Mutating a helical minibinder against spindle and kinetochore-associated protein 2

The starting design was a 71-residue minibinder whose two main helices lay along the helices of its target, spindle and kinetochore-associated protein 2. All structures and effects here came from computational prediction, with no experimental confirmation.

Target sequence: MEAEVDKLELMFQKAESDLDYIQYRLEYEIKTNHPDSASEKNPVTLLKELSVIKSRYQTLYARFKPVAVEQKESKSRICATVKKTMNMIQKLQKQTDLELSPLTKEEKTAAEQFKFHMPDL

Starting binder: GDDDDAEFLEELLEEIATARRAFRRFQRRLEDFADQNPDGRPLAQPVKGRIEGIQAAFEAADEFLEELADQ

Backbone model:
């Protein structure tokens, strides 16, 4: 979940850069080419629409950031609880002198995937 | 609170849908401009991959938020 949030933030940053590039190309084409086009296909109105889209994108990204922060904080609380629970289970297994089989590959994979998403574990 | 979080996520999903709709409209108008104007072709081709990347970012954000709402 945290790695997924970081990936989304990178995608948002790249999308902002792509929007800036599209705006640059549109401005360049308007400056160097003077196309005679129908009113609804006028390149100047395309720039206005792109400006609105960039504004909506900036608002969306700003509203997304609190979600990302809340996810990281919630994951951190869950990770601390899971870590305490796992430590308690391991302690109980040692106290009862039970030798459980080592973790299966699936259990090890799940634990590593969990640690990757919750690095404090 | 938890009720406020659910309402916030739902509003954010609506904002994404609105932004995606506006961007698809812009994309169509850019493509129409390129189709009806030979000088527009150099504009549309170089940005095509970037437009697809922007749509992918909207889709990824939508999928992420919908997954959160299902928890």
């Amino acid at each position: 979940m945290e790695a997924e949030v970081d990936k989304l933030e990178l995608m948002f940053q790249k999308a902002e850069s792509d929007l800036d590039y599209i705006q640059y190309r549109l401005e360049y084409e308007i400056k160097t080419n003077h196309p005679d086009s129908a009113s609804e296909k006028n390149p100047v109105t395309l720039l206005k629409e792109l400006s609105v889209i960039k504004s909506r994108y900036q608002t969306l990204y700003a509203r997304f950031k609190p979600v990302a922060v809340e996810q990281k904080e919630s994951k951190s609380r869950i990770c601390a609880t899971v870590k305490k629970t796992m430590n308690m289970i391991q302690k109980l297994q040692k106290q009862t002198d039970l030798e459980l089989s080592p973790l299966t590959k699936e259990e090890k994979t799940a634990a590593e995937q969990f640690k990757f998403h919750m690095p404090d574990l | 609170g938890d009720d406020d979080d659910a309402e916030f996520l739902e509003e954010l999903l609506e904002e994404i849908a609105t932004a995606r709709r506006a961007f698809r409209r812009f994309q169509r108008r850019l493509e129409d401009f390129a189709d009806q104007n030979p000088d527009g072709r150099p504009l549309a081709q170089p940005v095509k991959g970037r437009i697809e990347g922007i749509q992918a970012a909207f889709e990824a954000a939508d999928e992420f938020l919908e997954e959160l709402a299902d928890q």

The binder's first helix set F8, L12 and I16 against the target's L60, R63 and V67, and F26 among the target's I22, L46, L50 and I53. Its second helix ran along the target's N-terminal helix. Salt bridges included binder E15 to target R63, binder R29 to target E49, and binder R50 to target D18. Every mutation below was in the binder, and each mutant was built on and compared with the running best, initially this design.

The model output for E15W with A22L was severely impaired binding. E15 had paired with the target's R63, while A22 had only grazed the target's I53. The mutant could not be placed reliably, so its contacts were unknown. Losing the salt bridge or crowding the interface with larger side chains could each have contributed.

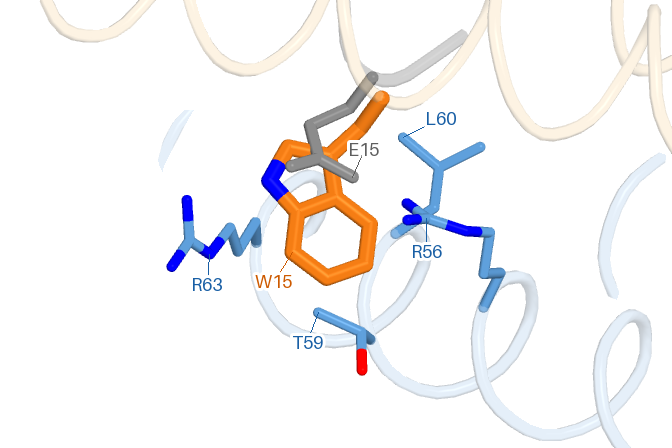
E15W near target R56, L60 and R63, with the old side chain gray, the new one orange and the target's residues blue. In every panel, a dashed line is a polar contact in that particular model; the discussion ignores those that don't recur across predictions.

F26H with L68M, scored against the target, gave a large predicted loss in affinity and no dependable placement. F26 had filled the hydrophobic patch around the target's L46, L50 and I53, whereas L68 had only met the target's Q71. I suspect the smaller, more polar histidine suited that patch poorly, though the two mutations were not separated.

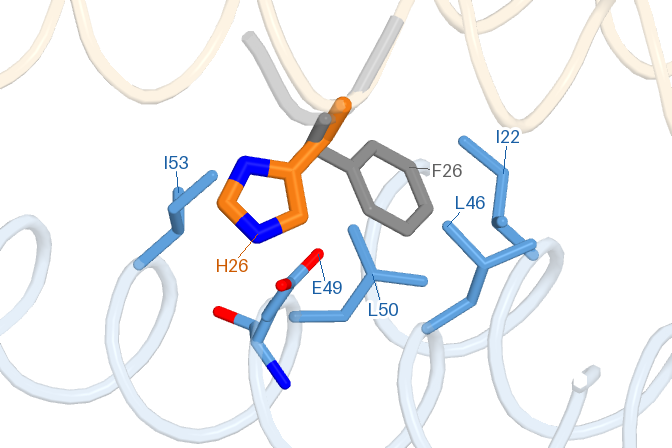
F26H among target I22, L46, L50 and I53.

The computed verdict on F23L with R50V was reduced binding. Leucine kept the contact that F23 had made with the target's I53. Valine still touched the target's D18 and Y21 and added I22, but could not replace arginine's salt bridge to D18. That was the clearest chemical change, without being an established cause.

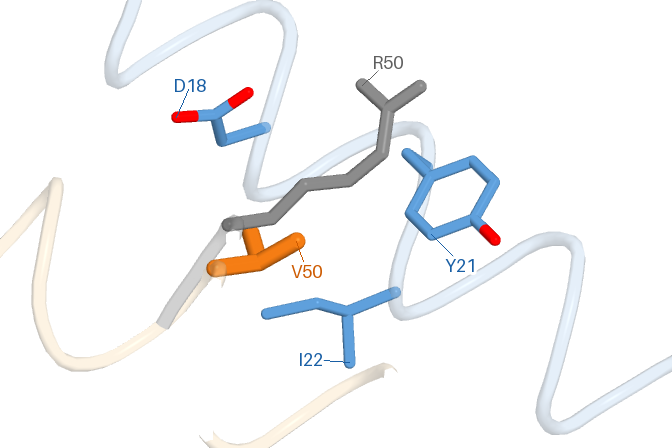
R50V beside target D18, Y21 and I22.

I'd call A61K a heavy loser for predicted binding. A61 had rested against the target's F12, and with lysine there the model found no trustworthy arrangement. Burying a charge beside an aromatic, nonpolar surface is costly, which probably explains the result.

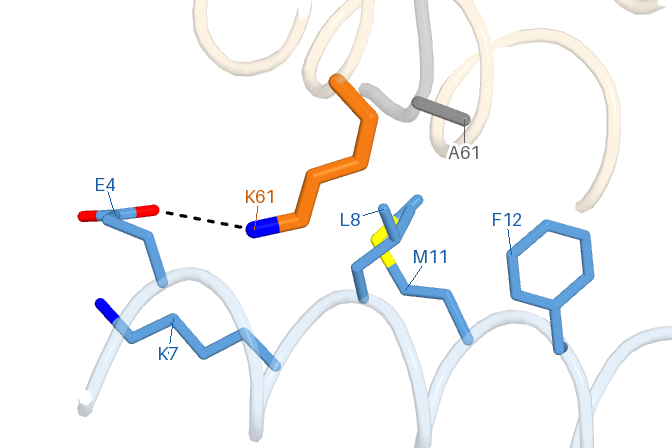
A61K near target L8, M11 and F12.

For F64K, the model indicated impaired binding. The binder's phenylalanine had nestled among the target's V5, L8, F64 and Q71. Lysine retained L8 and formed a salt bridge with the target's E4, while binder L65 picked up the target's F64. Apparently an ion pair at the edge could not repay the lost hydrophobic coverage.

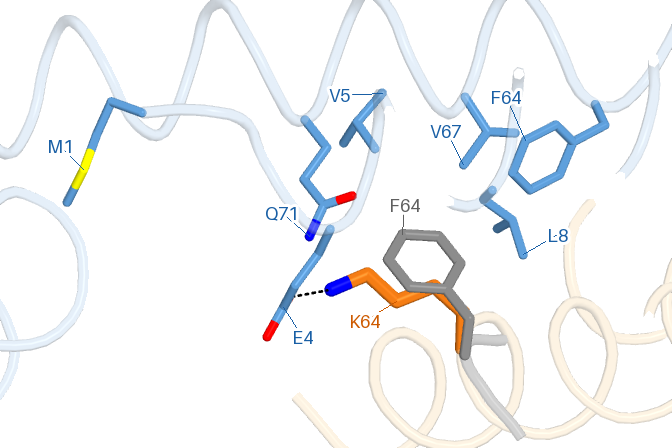
F64K among target E4, V5, L8, F64 and Q71.

Scoring P46D with A61W gave a predicted gain in affinity. P46 had hardly reached the target's Y21 and R25, whereas aspartate hydrogen-bonded to Y21 and formed a salt bridge with R25. Tryptophan kept alanine's contact with the target's F12, offering a much larger nonpolar surface, although binder F58 lost the target's L60. Either mutation could have driven the gain, and both were carried forward in the new running best.

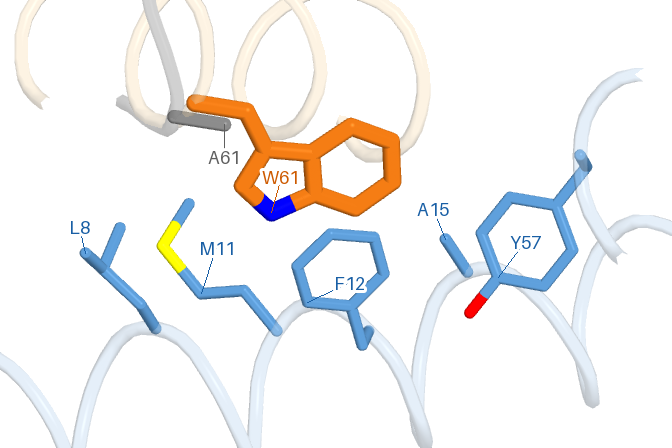
A61W near target L8, M11, F12 and Y57.

The modelled verdict on D5R was improved binding. Neither side chain held a lasting contact with the target, and binder E15 lost some packing against the target's R63, so the contacts did not explain this result. D5 had been near the target's E70 in the starting design, making a longer-range charge effect conceivable. D5R joined the running best.

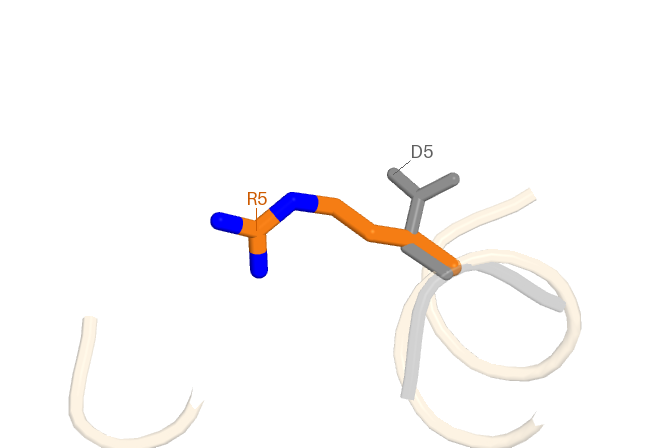
D5R, with no target residue close enough to be drawn.

I'd rate F8R with L12V as about neutral for predicted binding. Position 8 exchanged aromatic contact with the target's R63 and V67 for a salt bridge to its E70. Valine at 12 kept the target's R63 and added its F64, and binder F58 regained the target's L60. The gains and losses may have balanced, and neither mutation was kept.

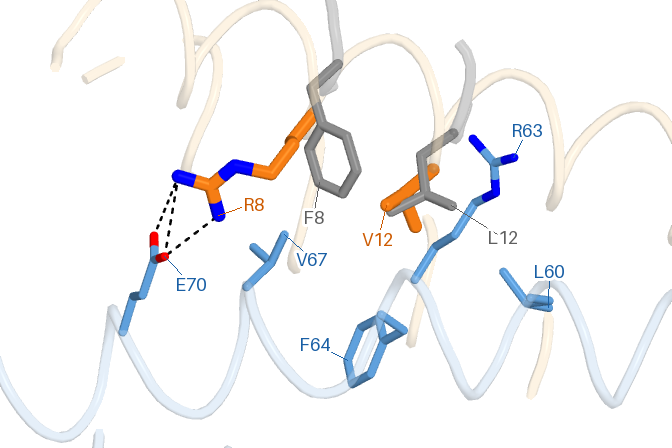
L12V and F8R near target L60, R63, F64, V67 and E70.

Model output for A57T showed essentially unaltered binding. Alanine had touched the target's M11, and threonine reached its A15 as well. There seemed to be room for a slightly bigger side chain but little reward, and the running best stayed as it was.

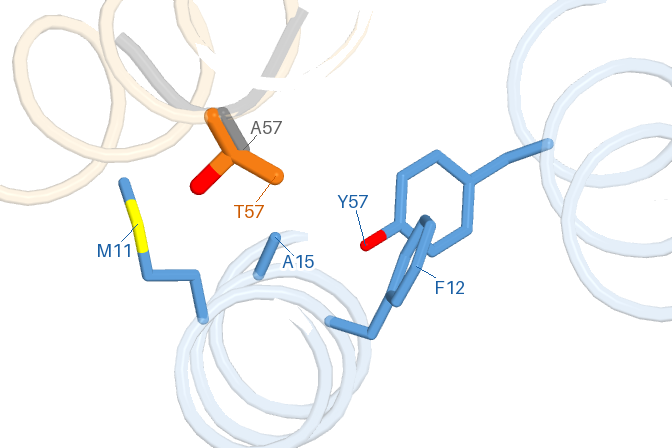
A57T beside target M11, F12 and A15.

F23V together with A57T scored as a predicted gain in affinity. Valine preserved phenylalanine's contact with the target's I53. Threonine touched the target's M11 and F12 and now hydrogen-bonded to the M11 backbone. Binder F26 also shifted from the target's I22 toward its E49. Since A57T alone had been neutral, F23V appeared to matter, either itself or by letting the threonine settle differently. Both entered the running best.

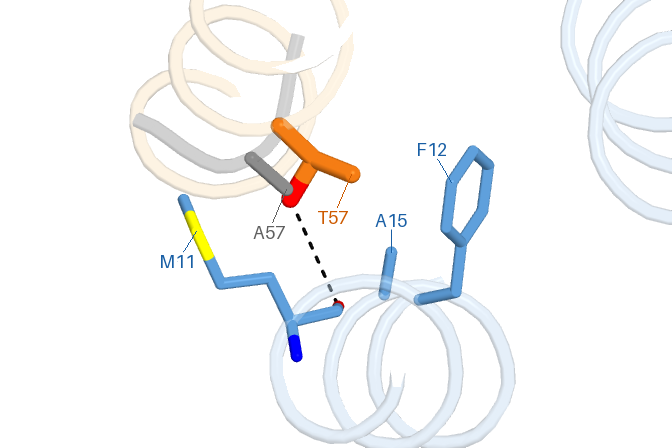
A57T beside target M11, F12 and A15.

The predicted verdict on T18D was largely unchanged binding, and it was not kept. Threonine already lay against the target's R56, and aspartate added a salt bridge to it. Exposed ion pairs often gain little because water competes for both partners, which may have applied here.

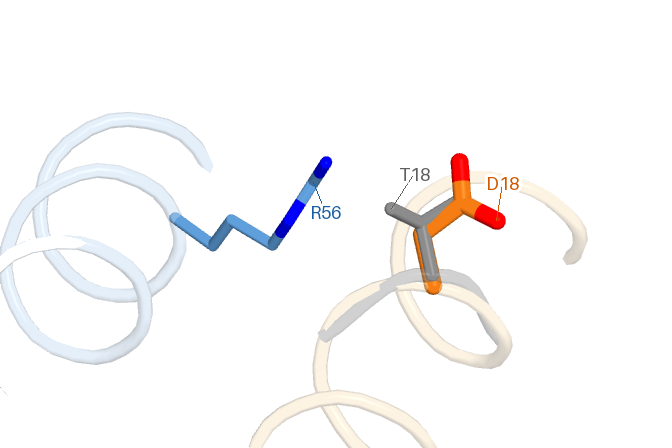
T18D next to target R56.

I'd call F8A with R50M roughly neutral for modelled binding, and neither was carried forward. Alanine gave up the contacts of F8 with the target's R63 and V67. Methionine lost the salt bridge to the target's D18 but still lay along D18, Y21 and I22. That bridge therefore looked dispensable here. Length may have mattered more than charge, given the earlier valine mutant, though both came with a second mutation.

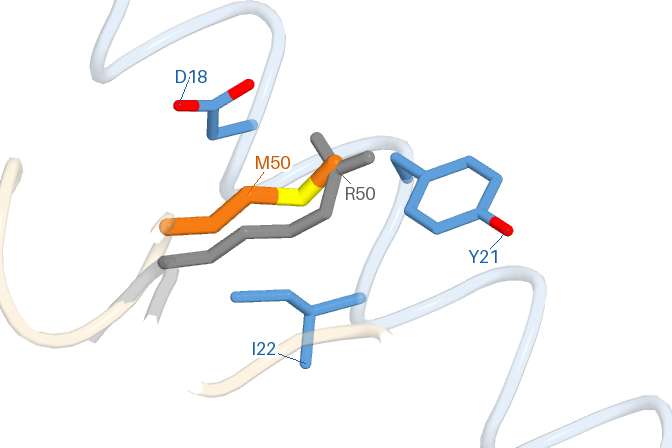
R50M beside target D18, Y21 and I22.

With R29N, the model reported much the same binding. Arginine had leaned on the target's T45 and paired with its E49, while the shorter asparagine only brushed that area. This bridge seemed to contribute little, perhaps because binder R25 also paired with E49. The running best retained R29.

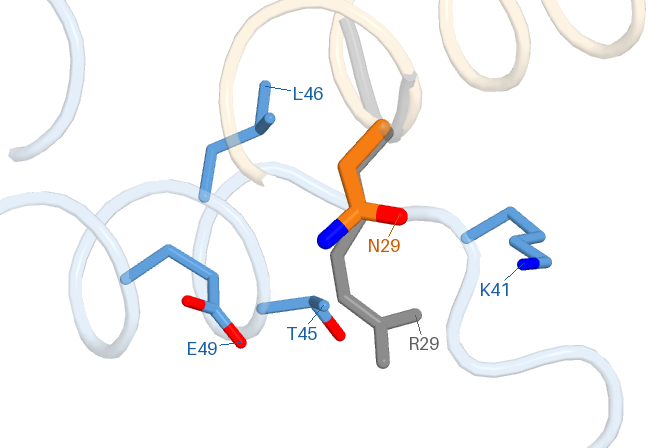
R29N near target T45, L46 and E49.

R25L with F26Y scored as no real change in predicted affinity, and neither was kept. The binder's R25 lost its bridge to the target's E49, with leucine finding no regular partner. Tyrosine lost the target's L26 but kept L46, E49, L50 and I53, and hydrogen-bonded to the L46 backbone. Unlike histidine, it preserved the six-membered ring, which may be what this patch needed.

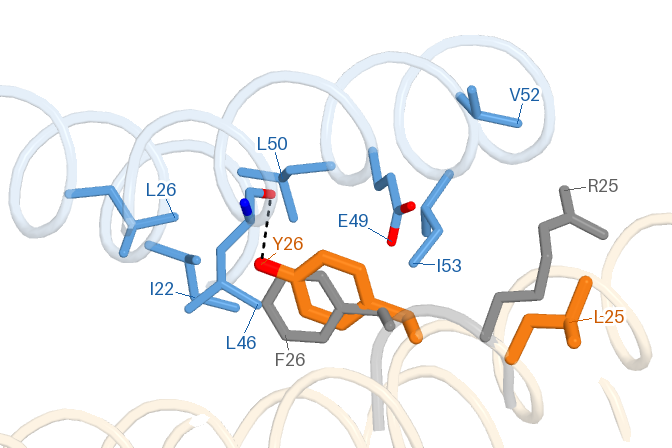
F26Y and R25L near target L46, E49, L50 and I53.

The computed verdict on E15A with L30T was reduced binding. Alanine touched the target's L60 but surrendered glutamate's salt bridge to R63. Threonine stayed against the target's L46 with less nonpolar surface than leucine. Binder R25 also lost its bridge to the target's E49. Both mutations plausibly cost something, in unknown shares.

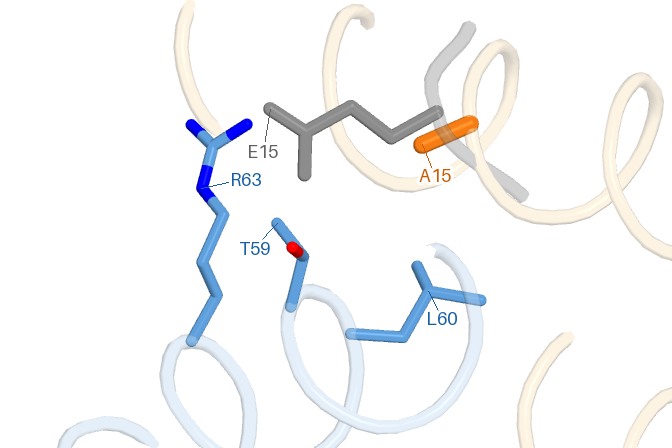
E15A near target T59, L60 and R63.

I'd call I16W with L43D a loser by a wide margin for predicted binding. Tryptophan met the target's L60, as isoleucine had, but binder T18 and A19 came away from the target's R56, suggesting that its bulk displaced the helix. L43 had lain along the target's R25 and E29, whereas aspartate scarcely reached R25 and may have been repelled by E29. Either could have been responsible.

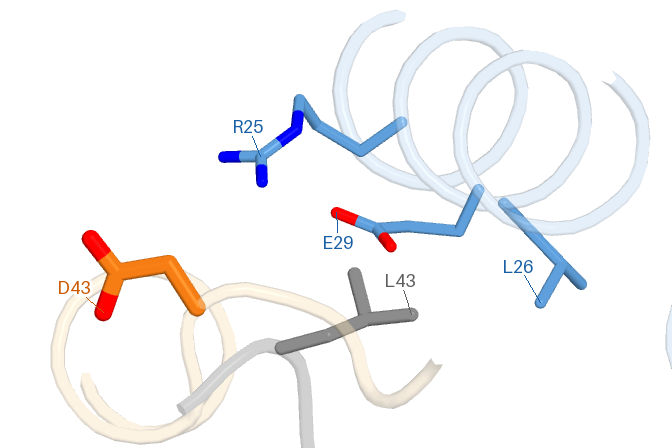
L43D near target R25, L26 and E29.

The model's output for A19Q with L30Q was impaired binding. Glutamine at 19 still touched the target's R56, but binder E15 switched its salt bridge from the target's R63 to R56. Glutamine at 30 nearly lost leucine's contact with the target's L46. As in the L30T mutant, a polar side chain facing L46 was a reasonable suspect, though again not isolated.

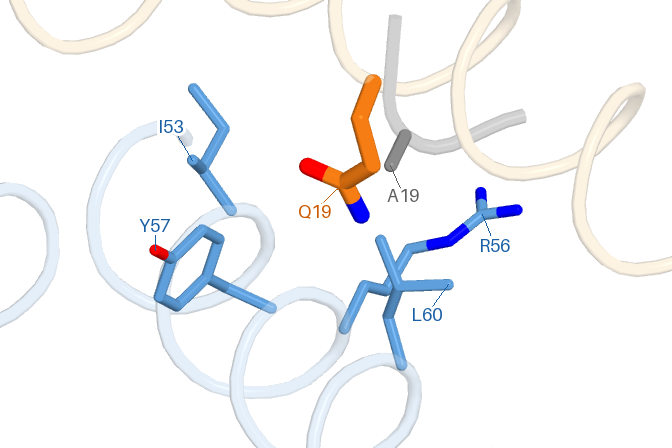
A19Q near target I53, R56, Y57 and L60.

Scored against the target, I51Y gave a predicted loss in affinity. Isoleucine had only skimmed the target's I22 and I53, and tyrosine made firmer contact with I22. However, binder T18 and A19 lost the target's R56, and binder E15 sat less snugly against R63. The larger ring probably won its local contact by disturbing the fit elsewhere.

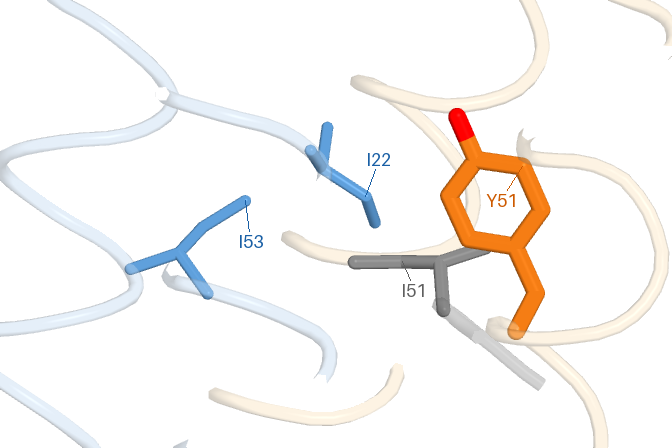
I51Y beside target I22 and I53.

The modelled verdict on A19G with L43F was reduced binding. Glycine nearly let go of the target's R56, while phenylalanine kept the target's R25 and E29 and added L26. Binder E15 again moved from the target's R63 to R56, and binder T57 lost its hydrogen bond to the target's M11. Glycine may have loosened the helix, or phenylalanine may have shifted it.

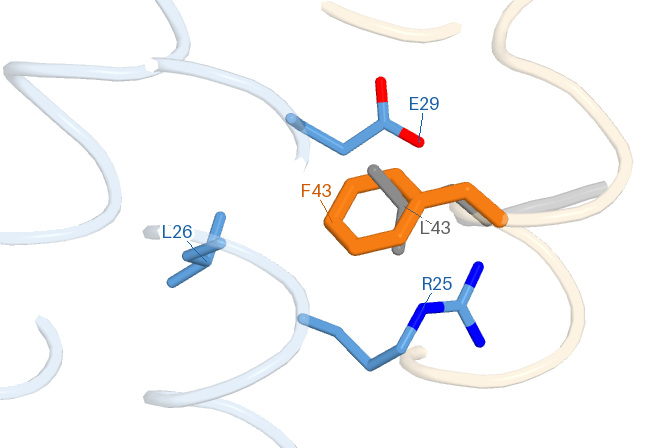
L43F near target R25, L26 and E29.

The overall best carried D5R, F23V, P46D, A57T and A61W. It was predicted to bind far better than the starting design, with a confidently modelled interface.

Final binder: GDDDRAEFLEELLEEIATARRAVRRFQRRLEDFADQNPDGRPLAQDVKGRIEGIQATFEAWDEFLEELADQ

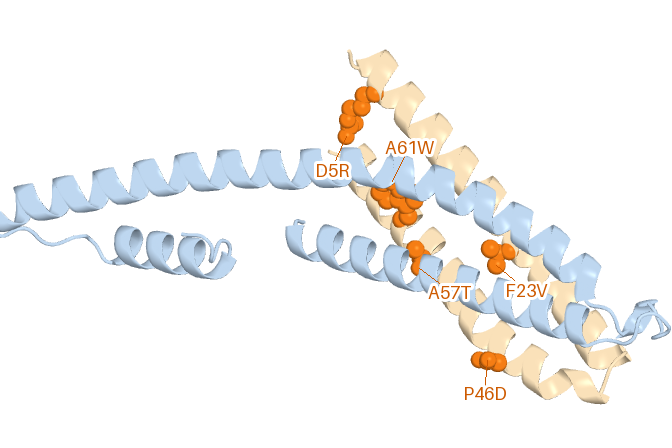
The whole final complex, with the target pale blue, the binder pale orange and the side chains that differ from the start as orange spheres.

The predictions favored hydrophobic coverage of two target patches. One, around the target's L46, L50 and I53, suited phenylalanine or tyrosine at binder position 26, flanked by V23 and L30. The other, around the target's V5, L8 and F12, suited aromatics at binder positions 61 and 64, with W61 also reaching the target's L60, F64 and V67 in the final model. Lysine was disfavored at both positions.

Among polar contacts, the predictions favored keeping binder E15 on target R63, D46 on target Y21 and R25, and T57 on the target's M11 backbone, though that evidence came from paired mutations. Arginine was preferred to aspartate at binder position 5 for unclear reasons, while salt bridges from positions 18, 29 and 50 appeared optional. The models argued against tyrosine at binder position 51 and, less certainly, against bulk at 16, polar residues at 30, and replacing A19 or L43.